The starting design was a 70-residue minibinder that lay along a strand of its target, an IrrE N-terminal-like domain-containing protein from Kyanoviridae.

Target sequence: MFAITGKKSTSLCFPKMLFVSGHSPFFSLTHRVYDFFSELYEVSADVEVCHTNLRDEHALGFTEVNGDEQFIQIHNGLNREEFIVTLLHELVHVVQNEKGMIDETERESEAYRLEGILYKNYCASLQGVH

Starting binder sequence: MAYKEFDFLVYPPENKNLFRAEGYVYKKDDGYYIRMTYEGLEEYKDRVIEYIRERFARIGVVIKEIEVEN

Predicted structure:
């Protein structure tokens, strides 16, 4: 049976998913930022992004592993720039989780460094060169 | 009048032309309901609907009925 279950028919194959929910004007933007990110980094897990009020938390976003899926929460009071940067930061954590990276200092240092680079590249991709 | 608890949008990032589903969850006196649209290949429709139901069930939001609009 493993051979059969390891090769679900194409008509029955369910694609890798991005599920966006919550309360935000940024649902379509979430998908666009994810598309940009996934062209640069392999993301194997299904990902859920929930836009929720994180006012009482000490962070603008969280990433959690849930089995073979990953769940991102993003504060829904962010402006567009803050949202894109925060989402990119959390997506770096998705990749770090898939690689088994566990050191908190290294994880956050990398995520903060990459979010800026990725944000600039994302914005450039929208406007084209020249 | 129903109060919207969640909005949602889902489509496969690497194959965006396969389907697009979006809608919202609302609460009535007897439970949670979904009103949504589905665009895309019919062969995925039932599976996408159940996928959405499972997403909300994992956070304790048990959907009683899903209405798919055209």
């Amino acid at each position: 049976m493993f051979a059969i279950t390891g090769k679900k028919s194409t008509s029955l194959c369910f694609p890798k998913m991005l599920f966006v929910s919550g309360h935000s004007p940024f649902f379509s933007l979430t998908h666009r930022v994810y598309d940009f990110f996934s062209e640069l980094y392999e993301v194997s897990a299904d990902v859920e992004v929930c836009h929720t009020n994180l006012r009482d938390e000490h962070a603008l976003g969280f990433t959690e592993v849930n089995g073979d899926e990953q769940f991102i929460q993003i504060h829904n009071g962010l402006n567009r720039e803050e949202f894109i940067v925060t989402l990119l930061h959390e997506l770096v954590h998705v990749v770090q989780n898939e690689k088994g990276m566990i050191d908190e200092t290294e994880r956050e240092s990398e995520a903060y460094r990459l979010e800026g680079i990725l944000y600039k590249n994302y914005c450039a991709s929208l406007q084209g060169v020249h | 009048m129903a109060y919207k608890e969640f909005d949602f949008l889902v489509y496969p990032p690497e194959n965006k032309n396969l389907f697009r589903a979006e809608g919202y969850v609302y609460k009535k006196d007897d439970g949670y309901y979904i009103r949504m649209t589905y665009e895309g290949l019919e062969e995925y429709k039932d599976r996408v609907i159940e996928y959405i139901r499972e997403r909300f069930a994992r956070i304790g939001v048990v959907i009683k009925e899903i209405e798919v609009e055209n």

All structures and binding changes described here were computed, and none was observed experimentally.

The binder's first strand paired with the target, D7 and L9 making backbone hydrogen bonds to target G22 and V20. In the following loop, P13 rested against target M17, L18 and Y34, while K16 formed a salt bridge with target D35. The binder's helix covered target F14 and F19 with hydrophobic side chains and directed R55 and R58 toward an acidic patch, target E48 and E69. Each round modified the template, meaning the best design up to that point.

Round 1 tried R20->Y, which was strongly favored by the calculation. On the binder's second strand, the arginine had only grazed target S28, and the tyrosine made no lasting target contact. The gains lay on the first strand, where binder Y11 acquired a backbone hydrogen bond and packing with target L18, and binder L9 packed against target V20 while losing a hydrogen bond to target H31. The tyrosine may therefore have helped seat that strand indirectly. This variant became the template.

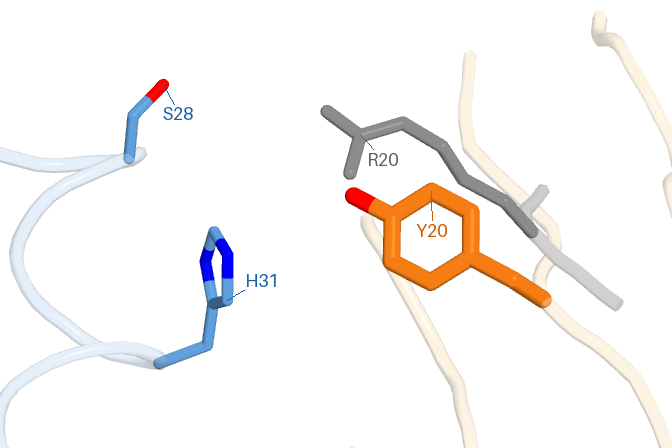
R20->Y near target S28 and H31, with the old side chain in gray, the new one in orange and target residues in blue. In every panel, a dashed line is a polar contact in that particular model; the discussion ignores those that don't recur across predictions.

In round 2, K16->P/E43->Q/F56->L was predicted to be harmful. Proline removed the loop's salt bridge to target D35, and the smaller leucine scarcely reached target F19. Helix position 43 had no stable contact in either form. Either loss could have explained the result, and the template was kept.

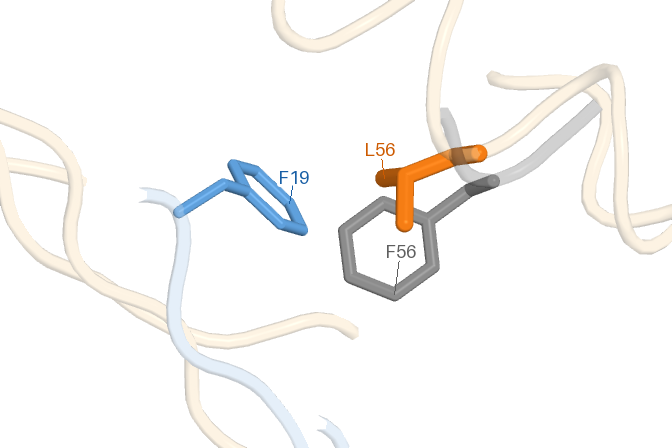
F56->L beside target F19.

N17->E, in round 3, was predicted to be neutral and was not adopted. Neither side chain at this loop position engaged the target, and added packing between binder K16 and target D35 brought no evident advantage.

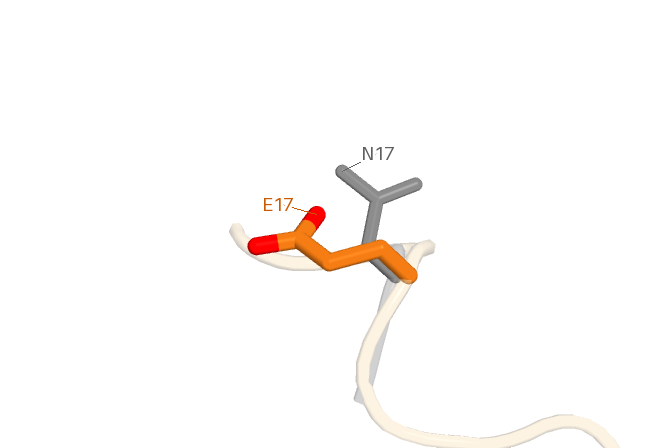
N17->E, with no target residue near enough to be shown.

Round 4 introduced I52->F, predicted to be severely damaging. Both residues packed against target F19, so the contacts did not explain the drop. The larger ring may have fitted poorly among its neighbors on the binder's helix.

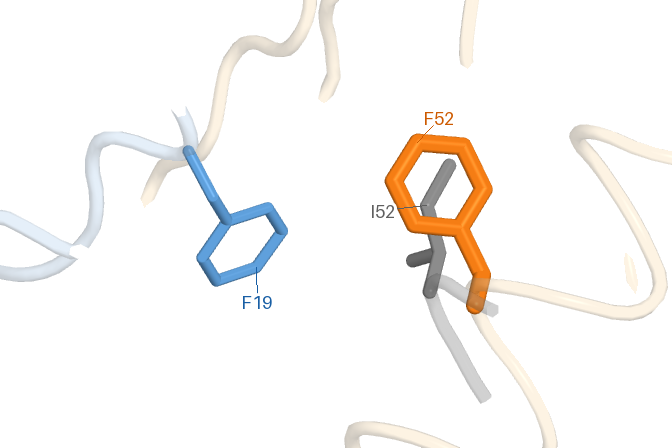
I52->F beside target F19.

F6->D/D7->R/P12->E was strongly disfavored by the calculation in round 5. Binder position 7 kept its backbone bond to target G22 and its packing against F27, position 12 stayed against target P15, and the new D6 even bonded to the backbone of target G22. The contacts offered no clear cause, though losing an aromatic residue and a rigid proline could have unsettled the binder itself.

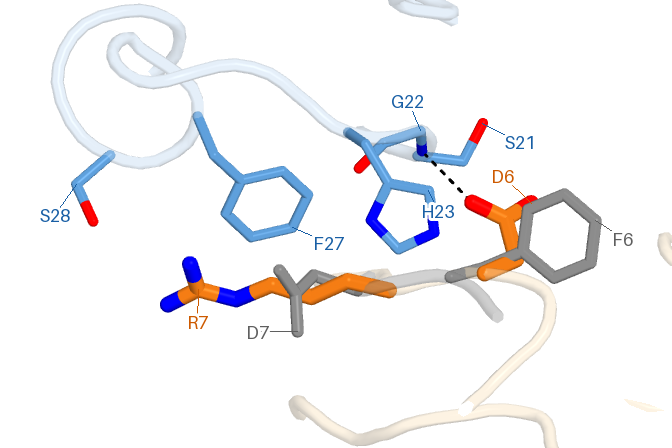
D7->R and F6->D near target G22, H23 and F27.

Round 6 combined E5->R/E14->M/K16->Q and was predicted to be highly deleterious. Binder position 5 kept its backbone bond to target H23, and M14 reached target D35 and E39, but Q16 gave up the salt bridge to D35. The strand contacts with target L18 and V20 gained in round 1 also disappeared, suggesting that the binder had shifted.

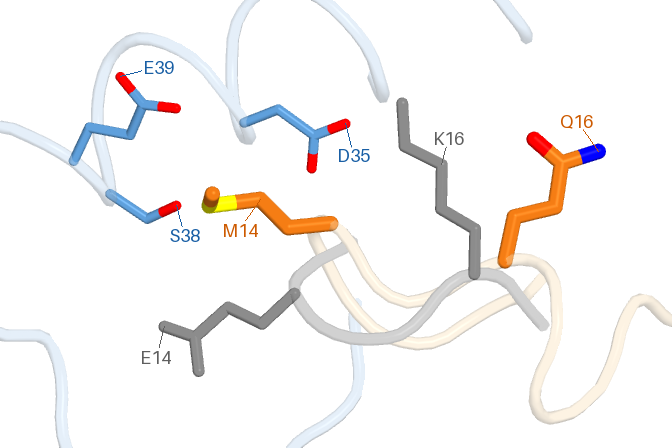
E14->M and K16->Q near target D35, S38 and E39, with the old binder superposed on the new pose.

For round 7, P13->D/Y20->R/E43->L was predicted to be very harmful. The variant could not be placed reliably on the target, so its contacts were unknown. It put a charge where proline had met target M17, L18 and Y34, and it also undid round 1, both plausible causes. Binder E43 had held no persistent contact.

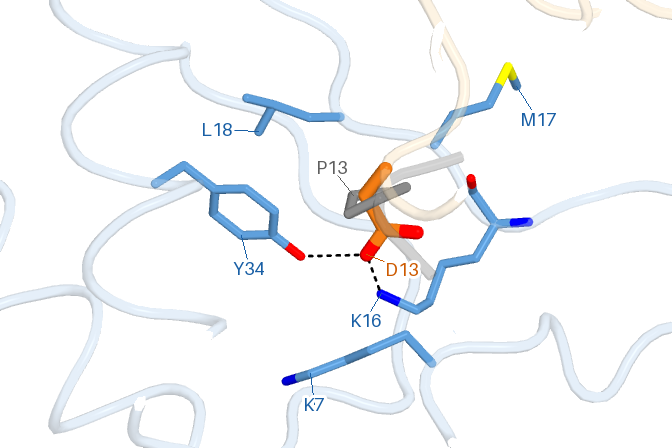
P13->D near target M17, L18 and Y34.

R55->Q, the sole substitution in round 8, was heavily disfavored by the calculation. Glutamine still lay against target F19 but lost the salt bridges to target E48 and E69. This pointed to positive charge as an important contribution of this helix position.

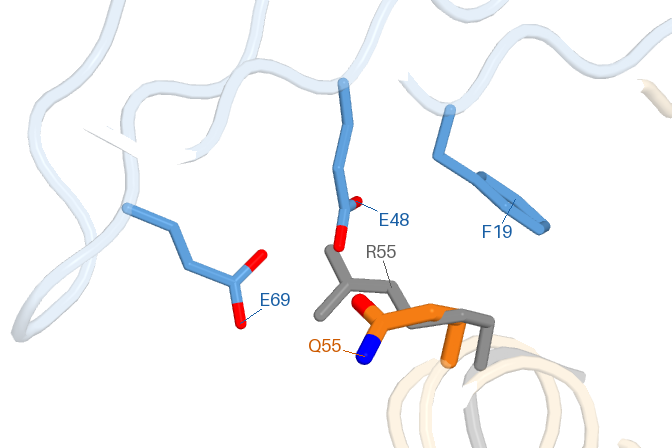
R55->Q with target F19, E48 and E69.

Round 9 tested Y11->F/K16->L/L18->I, which was predicted to be very damaging. No dependable binding arrangement emerged. In the template, binder Y11 and K16 had both made polar contacts with target D35, and binder L18 had touched target P15. Removing both the hydroxyl and the charge probably left D35 without partners, although the substitutions were not separated.

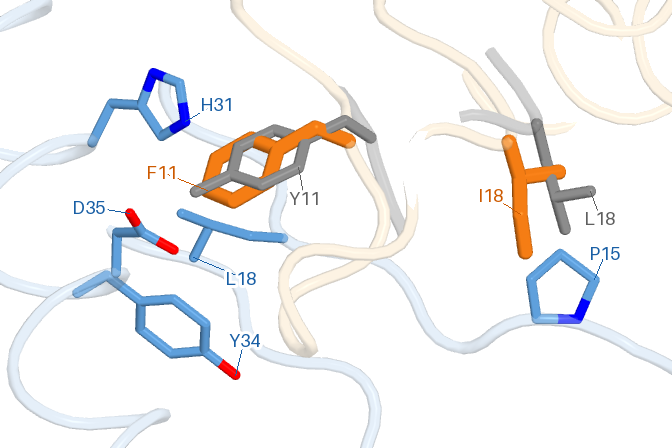
Y11->F and L18->I near target P15, L18, H31 and D35.

In round 10, K16->P/L18->Y/R55->Y was predicted to be severely deleterious, and the binder's placement was again uncertain. The set removed the charges facing target D35, E48 and E69 and put a larger residue beside target P15. Round 8 suggested that losing the charge at binder position 55 was part of the cost.

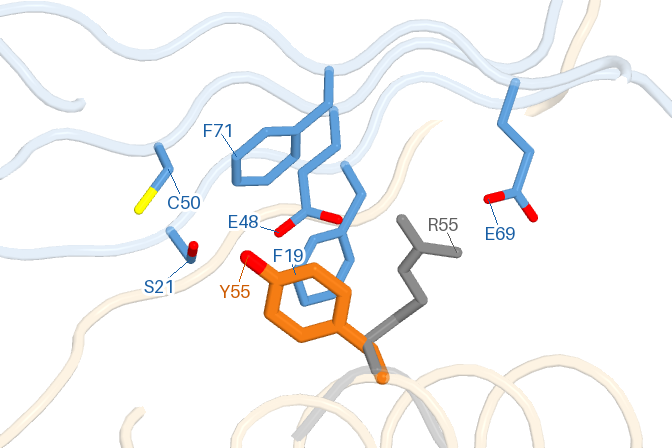
R55->Y near target F19, E48 and E69, with the variant superposed on the earlier design's pose.

Y20->H was strongly disfavored by the calculation in round 11. Neither ring held a target contact, yet binder Y11 lost its backbone bond to target L18, and binder L9 and V10 lost packing with target V20 and M17. A new hydrogen bond from Y11 to target H31 did not compensate. Histidine apparently could not give the first strand the indirect support that tyrosine did.

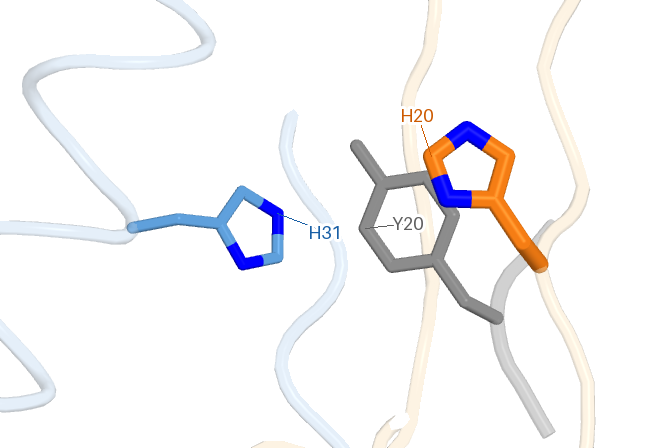
Y20->H near target H31.

Round 12 brought F6->Y/L9->V/E43->F, predicted to be highly damaging. Binder V9 retained the contacts with target V20 and F27 and also touched H31, while position 6 remained marginal and position 43 unengaged. The contacts left this outcome unexplained.

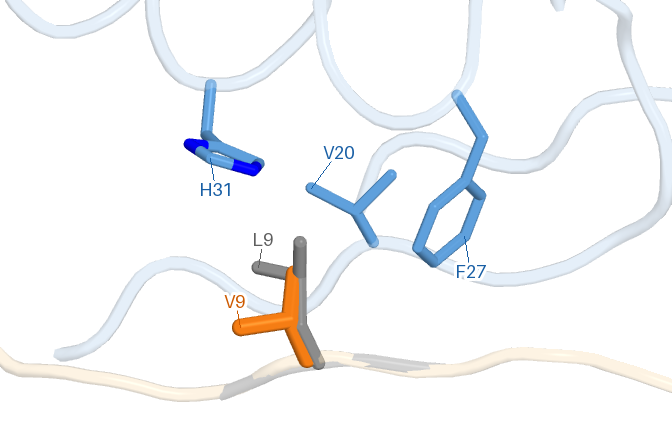
L9->V with target V20, F27 and H31.

E5->V/V10->A/E39->D, in round 13, was predicted to be beneficial. On the first strand, V5 lost the backbone bond to target H23, and A10 only brushed target M17 and F19, where valine had packed. Position 39, on the third strand, stayed out of contact. Binder F19, however, gained packing against target F14, so a smaller residue at position 10 may have let the surfaces settle differently. No single substitution could be credited, and all three entered the template.

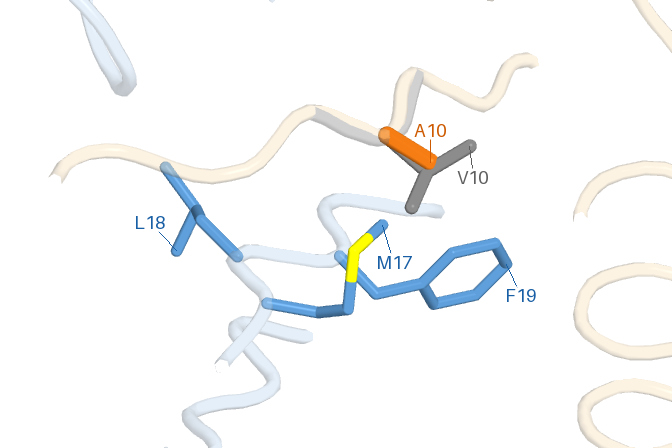
V10->A beside target M17, L18 and F19.

Round 14 applied F6->E/K28->I/R55->K, which was predicted to be tolerated, without a clear gain. Binder E6 packed against target G22, position 28 remained off the interface, and K55 preserved both salt bridges and its packing with target F19. Binder I52 lost contact with that ring. The template stayed as it was.

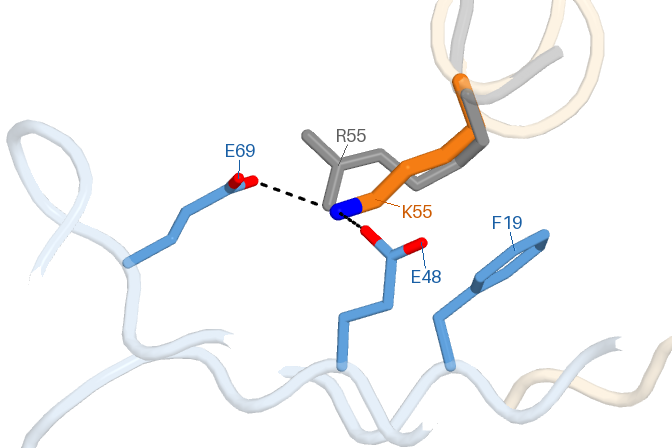
R55->K with target F19, E48 and E69.

On its own in round 15, R55->K was predicted to be neutral and was not carried forward. Lysine again bridged to target E48 and E69, and binder I52 again lost its packing with target F19. Set beside the glutamine result, this suggested that charge mattered more than the particular shape of arginine.

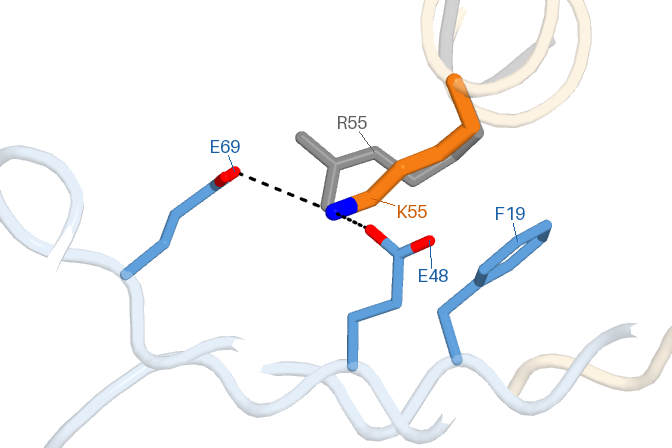
R55->K as a single substitution, near target F19, E48 and E69.

In round 16, D7->L/F8->Y/F19->Y was predicted to be very harmful, and no trustworthy pose was found. Binder D7 had paired with target G22, F8 had covered target F19 and S21, and binder F19 had met target F14, P15 and M17. Adding hydroxyls to these largely nonpolar contacts may have been costly, though the leucine could also have contributed.

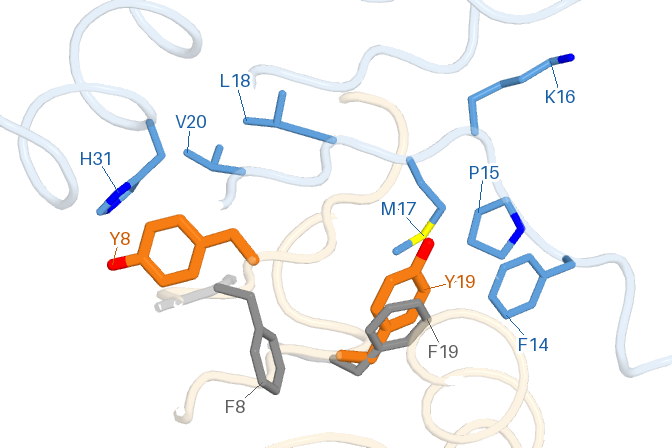
F8->Y and F19->Y near target F14, P15 and M17, with the variant superposed on the earlier design's pose.

Round 17 tried Y20->D/R47->K/R55->G, which the calculation strongly disfavored. The binding arrangement was too uncertain to interpret. Binder R47 had bonded to the backbone of target L12 and packed against F14, but its importance could not be judged, since the set also removed Y20 and the charge at position 55, each costly to lose in earlier rounds.

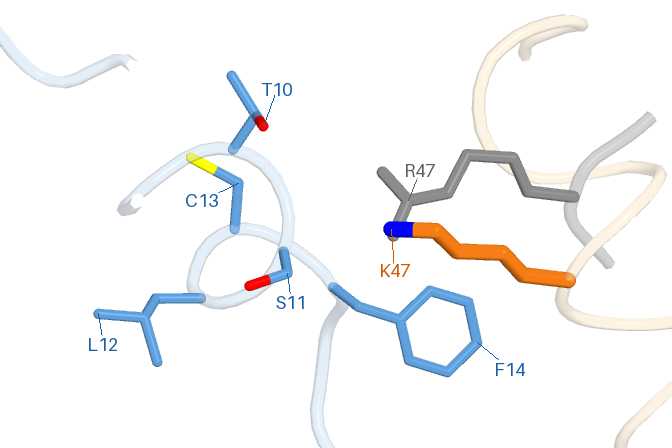
R47->K near target L12, C13 and F14.

The best design was the template from round 13, carrying E5->V/V10->A/R20->Y/E39->D. It was strongly favored by the calculation over the starting design, and its interface was predicted with confidence.

Final binder sequence: MAYKVFDFLAYPPENKNLFYAEGYVYKKDDGYYIRMTYDGLEEYKDRVIEYIRERFARIGVVIKEIEVEN

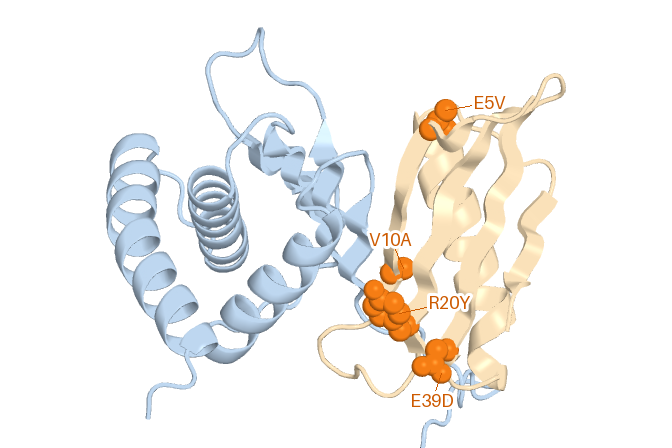
The whole final complex, with the target in pale blue, the binder in pale orange and side chains that differ from the start as orange spheres.

Overall, the predictions favored a binder strand whose positions 7, 9 and 11 paired with the backbone of target G22, V20 and L18, apparently supported by tyrosine at binder position 20. Binder F8, P13, F19, Y44, V48, Y51, I52 and F56 covered the hydrophobic surface around target F14, P15, M17 and F19, while alanine sufficed at binder position 10. The predictions also favored arginine or lysine at binder position 55, facing target E48 and E69, and, on evidence from combined substitutions only, binder Y11 and K16 as partners for target D35. They most clearly disfavored neutralizing position 55 with glutamine, enlarging I52 to phenylalanine, and using histidine or arginine in place of Y20.